Engineer: A tyrosine on a strand of our target, a YmaF family protein from Eubacteriales, meets all three heavy-chain loops of an antibody Fv.

Target: MPKHSHSYSGATTYNQGHIHHYGGITSKAQSGVPHNHGMRGITTFNDGHEHNYVTETSPAIDLPDGRHYHSFRTRVEFEDGHIHYMSGYTSAD

Starting Fv: VH: QVKLVESGGGVVQPGRSLRLSCEASGFTISQYNIHWVRQAPGKGLEWVAVILAGLDADYYADSVKGRFTISRDNSKNTVFMQMDSLRAEDTAVYYCHRPNYFVNTAADYWGQGTLVTVSS VL: DIQMTQSPSTLSASVGDRVTITCRASQFIGSALAWYQQKPGKAPKLLIYKASTLESGVPSRFSGSGSETHFTLTISSLQPDDVATYYCQEEKRVTQTFGQGTKVEIK

Modelled complex:
């Protein structure tokens, strides 16, 4: 059974006068069965710092055309005295 | 505060058209999937349509496919539903809904609803 | 399409009673199920998502259980404020499906 991944990108919530951007490719998961994906990375550098994040997506959300996507929402790791949230949807596969 | 407000309902004759609006405040509407859910008088909830964030796609219930069109105007932070060729069975309160799809949080919001009455 | 079947259609109970509402999906949905409460003239209110996770601000007397195709909403001790219609809704597909609803009344 082949494995697959999804792309994602976005901007964090606004906090302490700035935002960060993020993007990447999820971990791979088995196609054709119930699954989630891992997401991890580092935001863009802004306001003198960056944030790490590690999270798991929602289970697959099915589209009528047979593709699926996932949602995510997490808090970035505390850095420089504050946090941001990241939320959104992955690409469809 | 997150808020959804529907408008555009009214009384119309069969075969006519209406355009519903769902205006968002407290969040950017283009970043979330937005659904229309309707409820006929004395009946249950019926899903009608969705416009997806980031995937440039929309989907419809079979009962409205070809007659209803959902769209979004980001400059107005508003989702619309154009309802053409209205029928008596379309009589309902129409809700705008931002469901919780996110892992580990609950962020489910509904508007107050707008009544559409289709009668001869 | 996924069909969601609730039972019972109407339920009448006394204040303090344990109330159970069931919801059956026509196909596997894992834990992708939400429960809504709706009072007359009001929009639905989310009670439970992911089958068993309580929405913020919902009284702890509400609980959800089940997975795969069978789900239960329980009110451990019915209160007057719980008189409403309750809907299950599958979260598996973006094209949502609601159950028919269960009207809960006080005797």

How do they fit together?

Analyst: These structures and outcomes are computed predictions, and real binding may differ. Numbering is sequential along each chain, and binder residues are marked heavy or light. That tyrosine, target Tyr89, lies against heavy Asn33, Ala53 and Phe102. Light Lys92 and Val94 make backbone hydrogen bonds with target Asp62, and the lysine adds a salt bridge.

Engineer: What about heavy Tyr32 to Ala, Leu52 to Asp, Leu55 to Phe and Tyr101 to Lys, across those loops?

Analyst: That variant is expected to be a weaker binder. Heavy Leu55 rested on target Tyr69, and heavy Tyr101 on target Ile61. Disturbed nonpolar packing may be responsible, but no reliable pose emerges to confirm it.

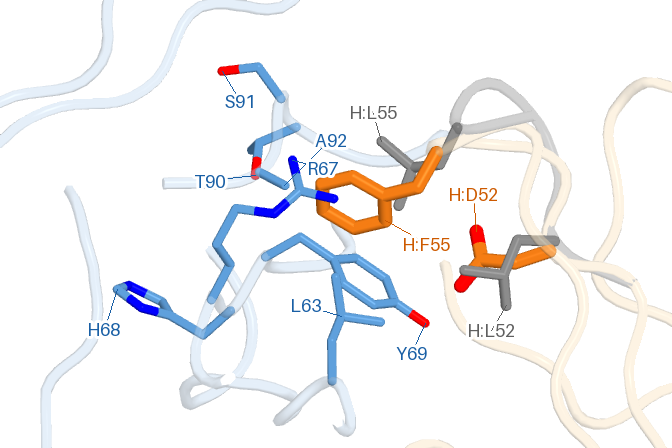
Heavy Leu55 to Phe and Leu52 to Asp overlaid on the earlier pose near target Leu63 and Tyr69, with old side chains gray, new ones orange and target residues blue. Each close-up shows one of several predicted models, with close polar atoms joined by dashes; the text counts only contacts that most of the models share.

Engineer: And heavy Asn33 to His, with light Phe28 to Met, Lys92 to Leu and Arg93 to Ala?

Analyst: A weaker binder is predicted, with uncertain placement. Leucine in CDR-L3 cannot keep the salt bridge to target Asp62, one possible cause among several.

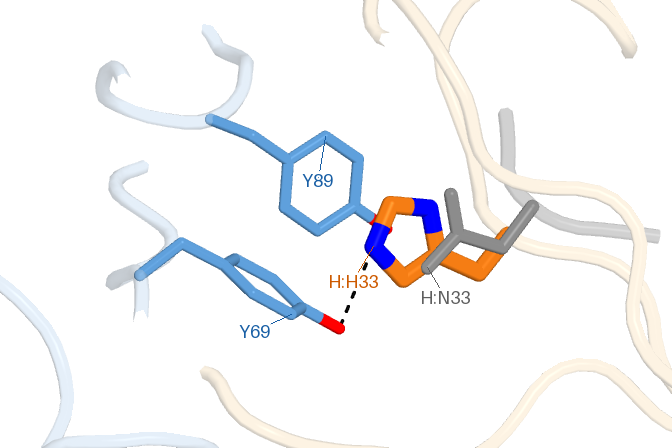
Heavy Asn33 to His beside target Tyr69 and Tyr89.

Engineer: How about heavy Gly54 to Phe, Tyr59 to Trp, Tyr101 to Asp and Thr105 to Val?

Analyst: This is expected to be a stronger binder and becomes the parent sequence. In CDR-H2, heavy Phe54 reaches target Tyr69 and Tyr89 where glycine had no steady contact, and heavy Trp59 extends the packing from target Leu63 and Pro64 to Asp65. In CDR-H3, heavy Asp101 gives up target Ile61, while heavy Val105 keeps target Arg73. Broader aromatic coverage may help, though the swaps share the credit.

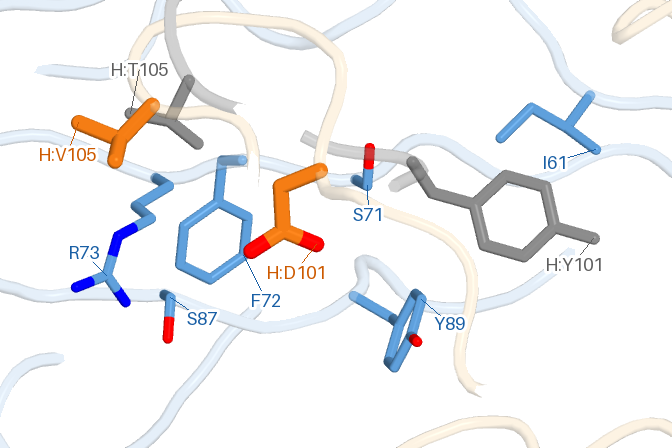
Heavy Tyr101 to Asp and Thr105 to Val near target Ile61, Ser71 and Arg73.

Engineer: What does heavy Phe54 to Leu do?

Analyst: Predicted binding weakens. Leucine keeps target Tyr89 but trades Tyr69 for Thr90 and Ser91, suggesting that spanning both tyrosines matters.

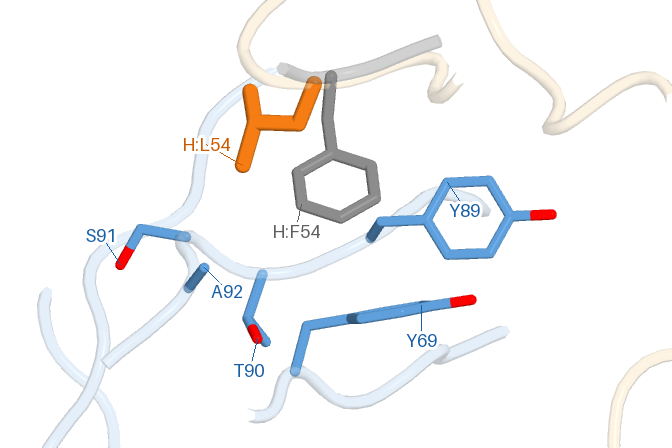
Heavy Phe54 to Leu among target Tyr69, Tyr89 and Thr90.

Engineer: And heavy Leu55 to Asp, Val103 to Tyr and Asn104 to Asp, with light Phe28 to Met?

Analyst: Expect a much weaker binder. In CDR-H3, heavy Val103 touched target Ser58, and heavy Asn104 hydrogen-bonded to the backbone of target Arg73. Added bulk or charge may interfere, but there is no dependable pose.

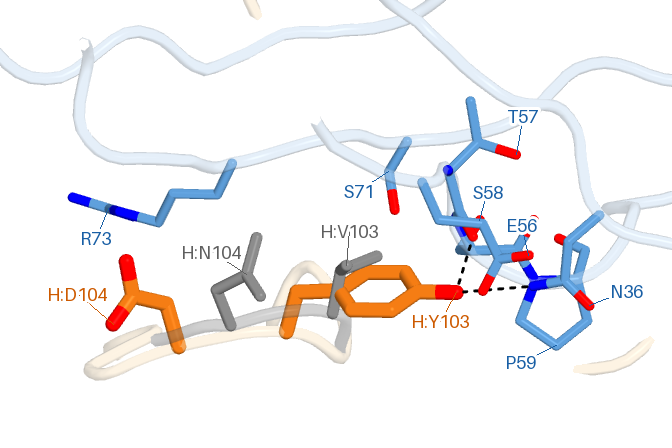
Heavy Val103 to Tyr and Asn104 to Asp near target Ser58 and Arg73.

Engineer: What of heavy Tyr32 to Thr, Leu52 to Tyr and Leu55 to Phe, with light Glu91 to Leu?

Analyst: This too is expected to be much weaker, and its placement is unresolved. Both CDR-H2 leucines only grazed target Leu63. Rings might crowd that loop, though no swap is isolated.

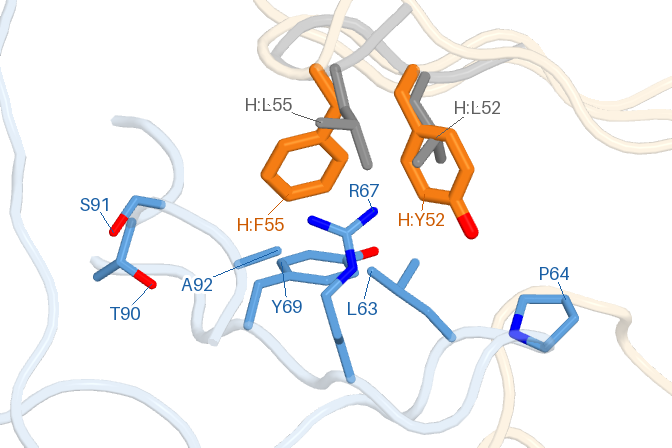
Heavy Leu55 to Phe and Leu52 to Tyr near target Leu63 and Tyr69.

Engineer: Take heavy Asn33 to Val, Trp59 to Phe and Asp101 to Phe, with light Glu91 to Tyr.

Analyst: Predicted binding is about the same, so the parent sequence stays. Heavy Val33 loses the hydrogen bonds to both target tyrosines, and heavy Phe59 loses target Asp65. New contacts may compensate, including a hydrogen bond from heavy Asn100 to target Tyr89.

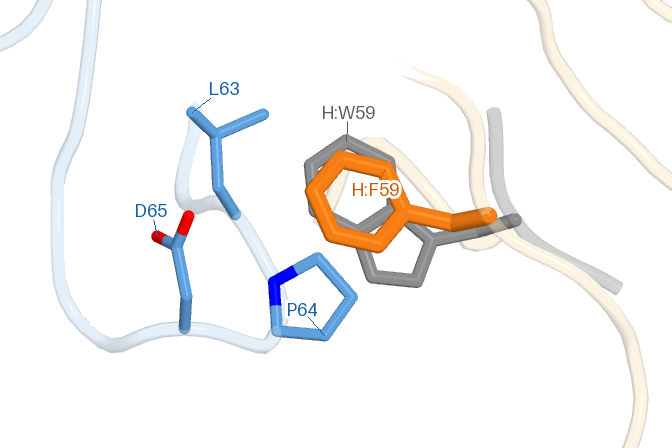
Heavy Trp59 to Phe beside target Leu63, Pro64 and Asp65.

Engineer: And heavy Asn33 to His alone?

Analyst: It is expected to be a comparable binder and is not kept. Histidine in CDR-H1 preserves the hydrogen bonds to target Tyr69 and Tyr89, and its extra packing against the former brings no evident benefit.

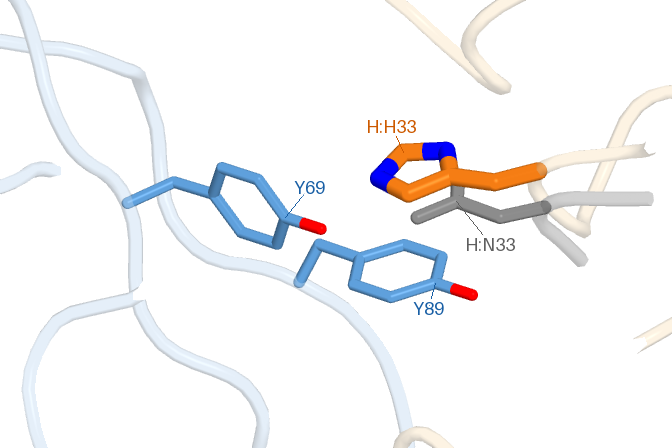
Heavy Asn33 to His with target Tyr69 and Tyr89.

Engineer: What about heavy Gln31 to Arg, in the same loop?

Analyst: A stronger binder is expected, making this the parent sequence. Glutamine brushed target Tyr89, yet arginine has no steady partner, so its own contacts don't explain the gain. Elsewhere, heavy Leu55 settles against target Leu63 and Ala92, heavy Val103 gains a backbone hydrogen bond to target Ser87, and heavy Asn33 releases both tyrosines.

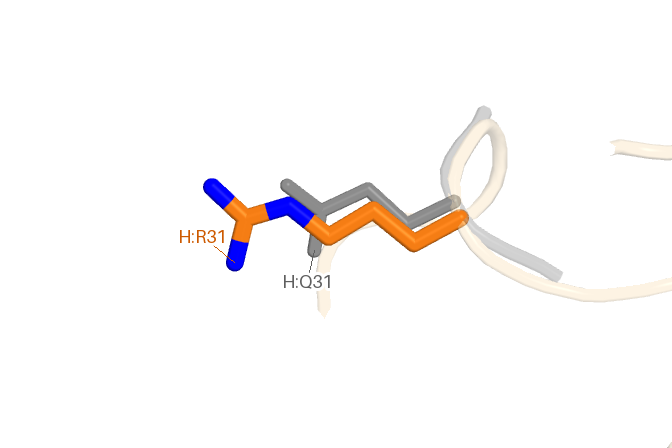
Heavy Gln31 to Arg, with the old binder overlaid on the new pose.

Engineer: How does heavy Leu52 to Thr fare?

Analyst: Predicted binding falls sharply. A faint contact with target Leu63 disappears, as does light Lys92's packing against target Asp62. That seems too little to explain the drop, so leucine may also support the shape of CDR-H2.

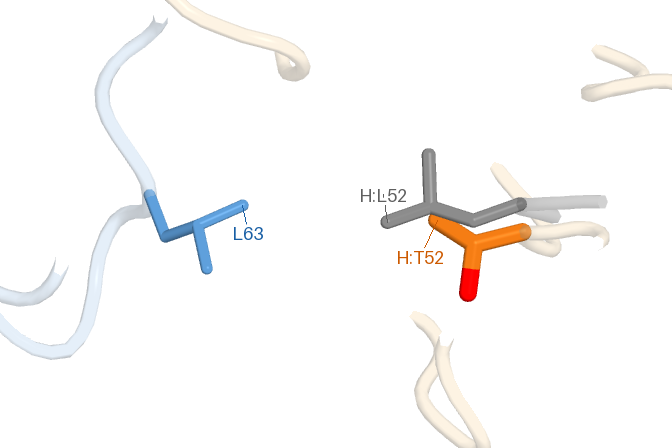
Heavy Leu52 to Thr near target Leu63.

Engineer: And heavy Asp101 to Val?

Analyst: It is expected to be a weaker binder. Aspartate skimmed target Tyr89, whereas valine lies against target Ser71 and the pose shifts. Heavy Asn33 regains its contacts, but heavy Leu55 and Val103 lose their recent ones, perhaps a poor exchange.

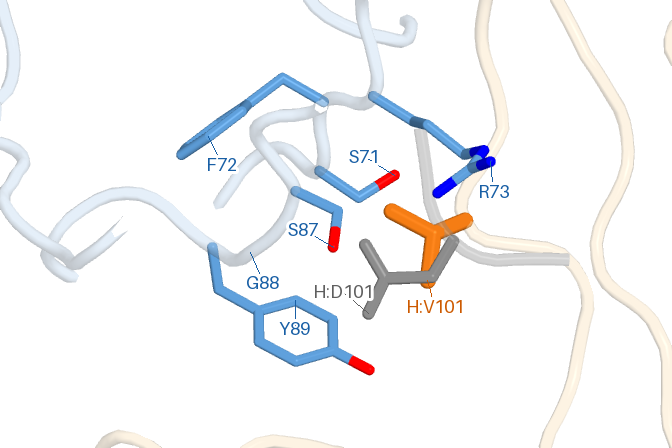
Heavy Asp101 to Val near target Ser71 and Tyr89, with the old binder overlaid on the new pose.

Engineer: What about heavy Leu52 to Val and Phe102 to Ile, with light Val94 to Asn and Thr95 to Ser?

Analyst: The prediction is a much weaker binder with no trustworthy pose. Light Val94 covered target Leu63 and Tyr69, and light Thr95 met target Pro64. More polar replacements may suit that patch poorly, though losing heavy Leu52 is also suspect.

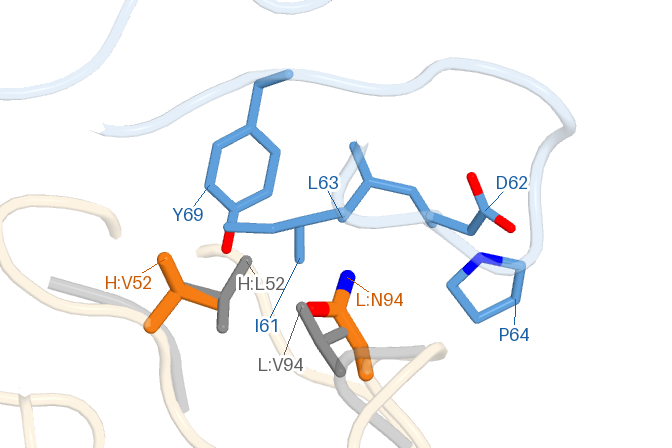
Light Val94 to Asn and heavy Leu52 to Val overlaid on the earlier pose near target Asp62, Leu63 and Tyr69.

Engineer: And light Thr95 to Trp?

Analyst: Much weaker binding is expected. Tryptophan keeps target Pro64 and adds Leu63, but light Lys92 loses its hydrogen bond to the backbone of target Ala60 and its packing against Asp62. The large ring may displace CDR-L3.

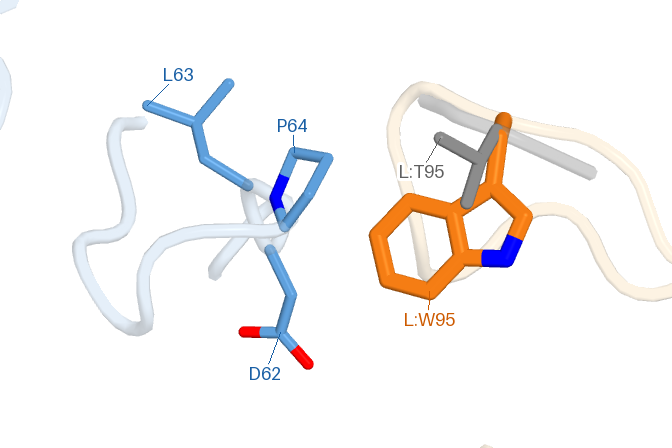
Light Thr95 to Trp beside target Asp62, Leu63 and Pro64.

Engineer: What happens with heavy Phe54 to Tyr?

Analyst: That gives a weaker predicted binder. Like leucine, tyrosine loses target Tyr69 and picks up Ser91. Its hydroxyl may keep the ring from lying across both target tyrosines.

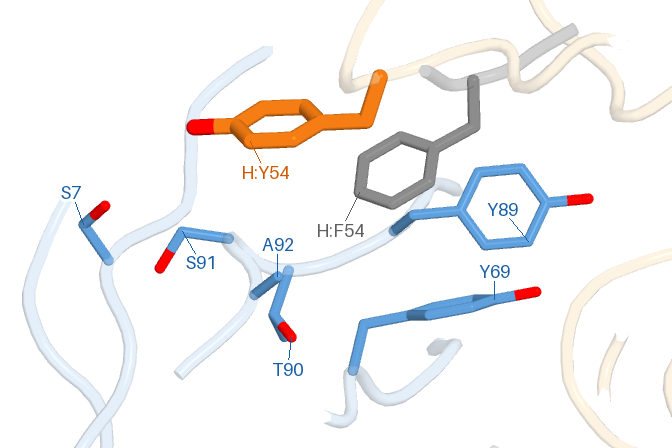
Heavy Phe54 to Tyr among target Tyr69, Tyr89 and Ser91.

Engineer: And heavy Val103 to Pro?

Analyst: This variant is expected to be a stronger binder and becomes the parent sequence. Valine lay along target Ser87, Gly88 and Tyr89, while proline sits against target Ser58, Ser71 and Phe72. Heavy Arg31 now hydrogen-bonds to target Ser87, and heavy Asn33 recovers its bonds to both tyrosines. Proline restricts the backbone, which may hold CDR-H3 in a suitable shape.

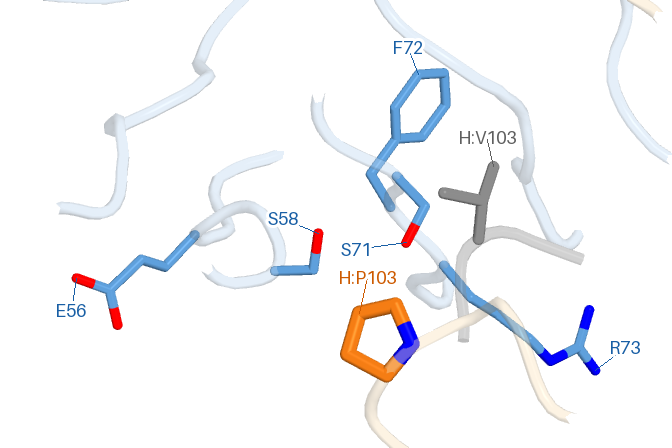
Heavy Val103 to Pro near target Ser58, Ser71 and Phe72, with the old binder overlaid on the new pose.

Engineer: Which design is best overall?

Analyst: The one carrying heavy Arg31, Phe54, Trp59, Asp101, Pro103 and Val105, with the light chain unchanged. It is expected to be a much stronger binder than the start, with a confidently modelled interface.

Final Fv: VH: QVKLVESGGGVVQPGRSLRLSCEASGFTISRYNIHWVRQAPGKGLEWVAVILAFLDADWYADSVKGRFTISRDNSKNTVFMQMDSLRAEDTAVYYCHRPNDFPNVAADYWGQGTLVTVSS VL: DIQMTQSPSTLSASVGDRVTITCRASQFIGSALAWYQQKPGKAPKLLIYKASTLESGVPSRFSGSGSETHFTLTISSLQPDDVATYYCQEEKRVTQTFGQGTKVEIK

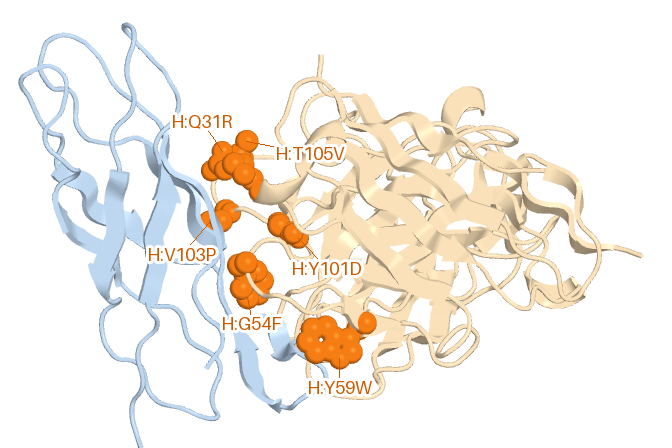
The final complex, with the target pale blue, the binder pale orange and changed side chains as orange spheres.

Engineer: So what does this target want?

Analyst: The predictions favor phenylalanine at heavy 54 across target Tyr69 and Tyr89, with asparagine or histidine at heavy 33 bonding to them. Aromatic rings at heavy 59 and 102 cover the patches around target Pro64 and Ser87. Arginine at heavy 31 and proline at heavy 103 each help as single swaps, and aspartate suits heavy 101 better than valine. Light Lys92 and Val94 hold target Asp62, with a small side chain beside them at light 95.

They disfavor replacing heavy Leu52 despite its sparse contacts, putting leucine or tyrosine at heavy 54, and placing a bulky ring at light 95, where added contacts come at a neighbor's expense.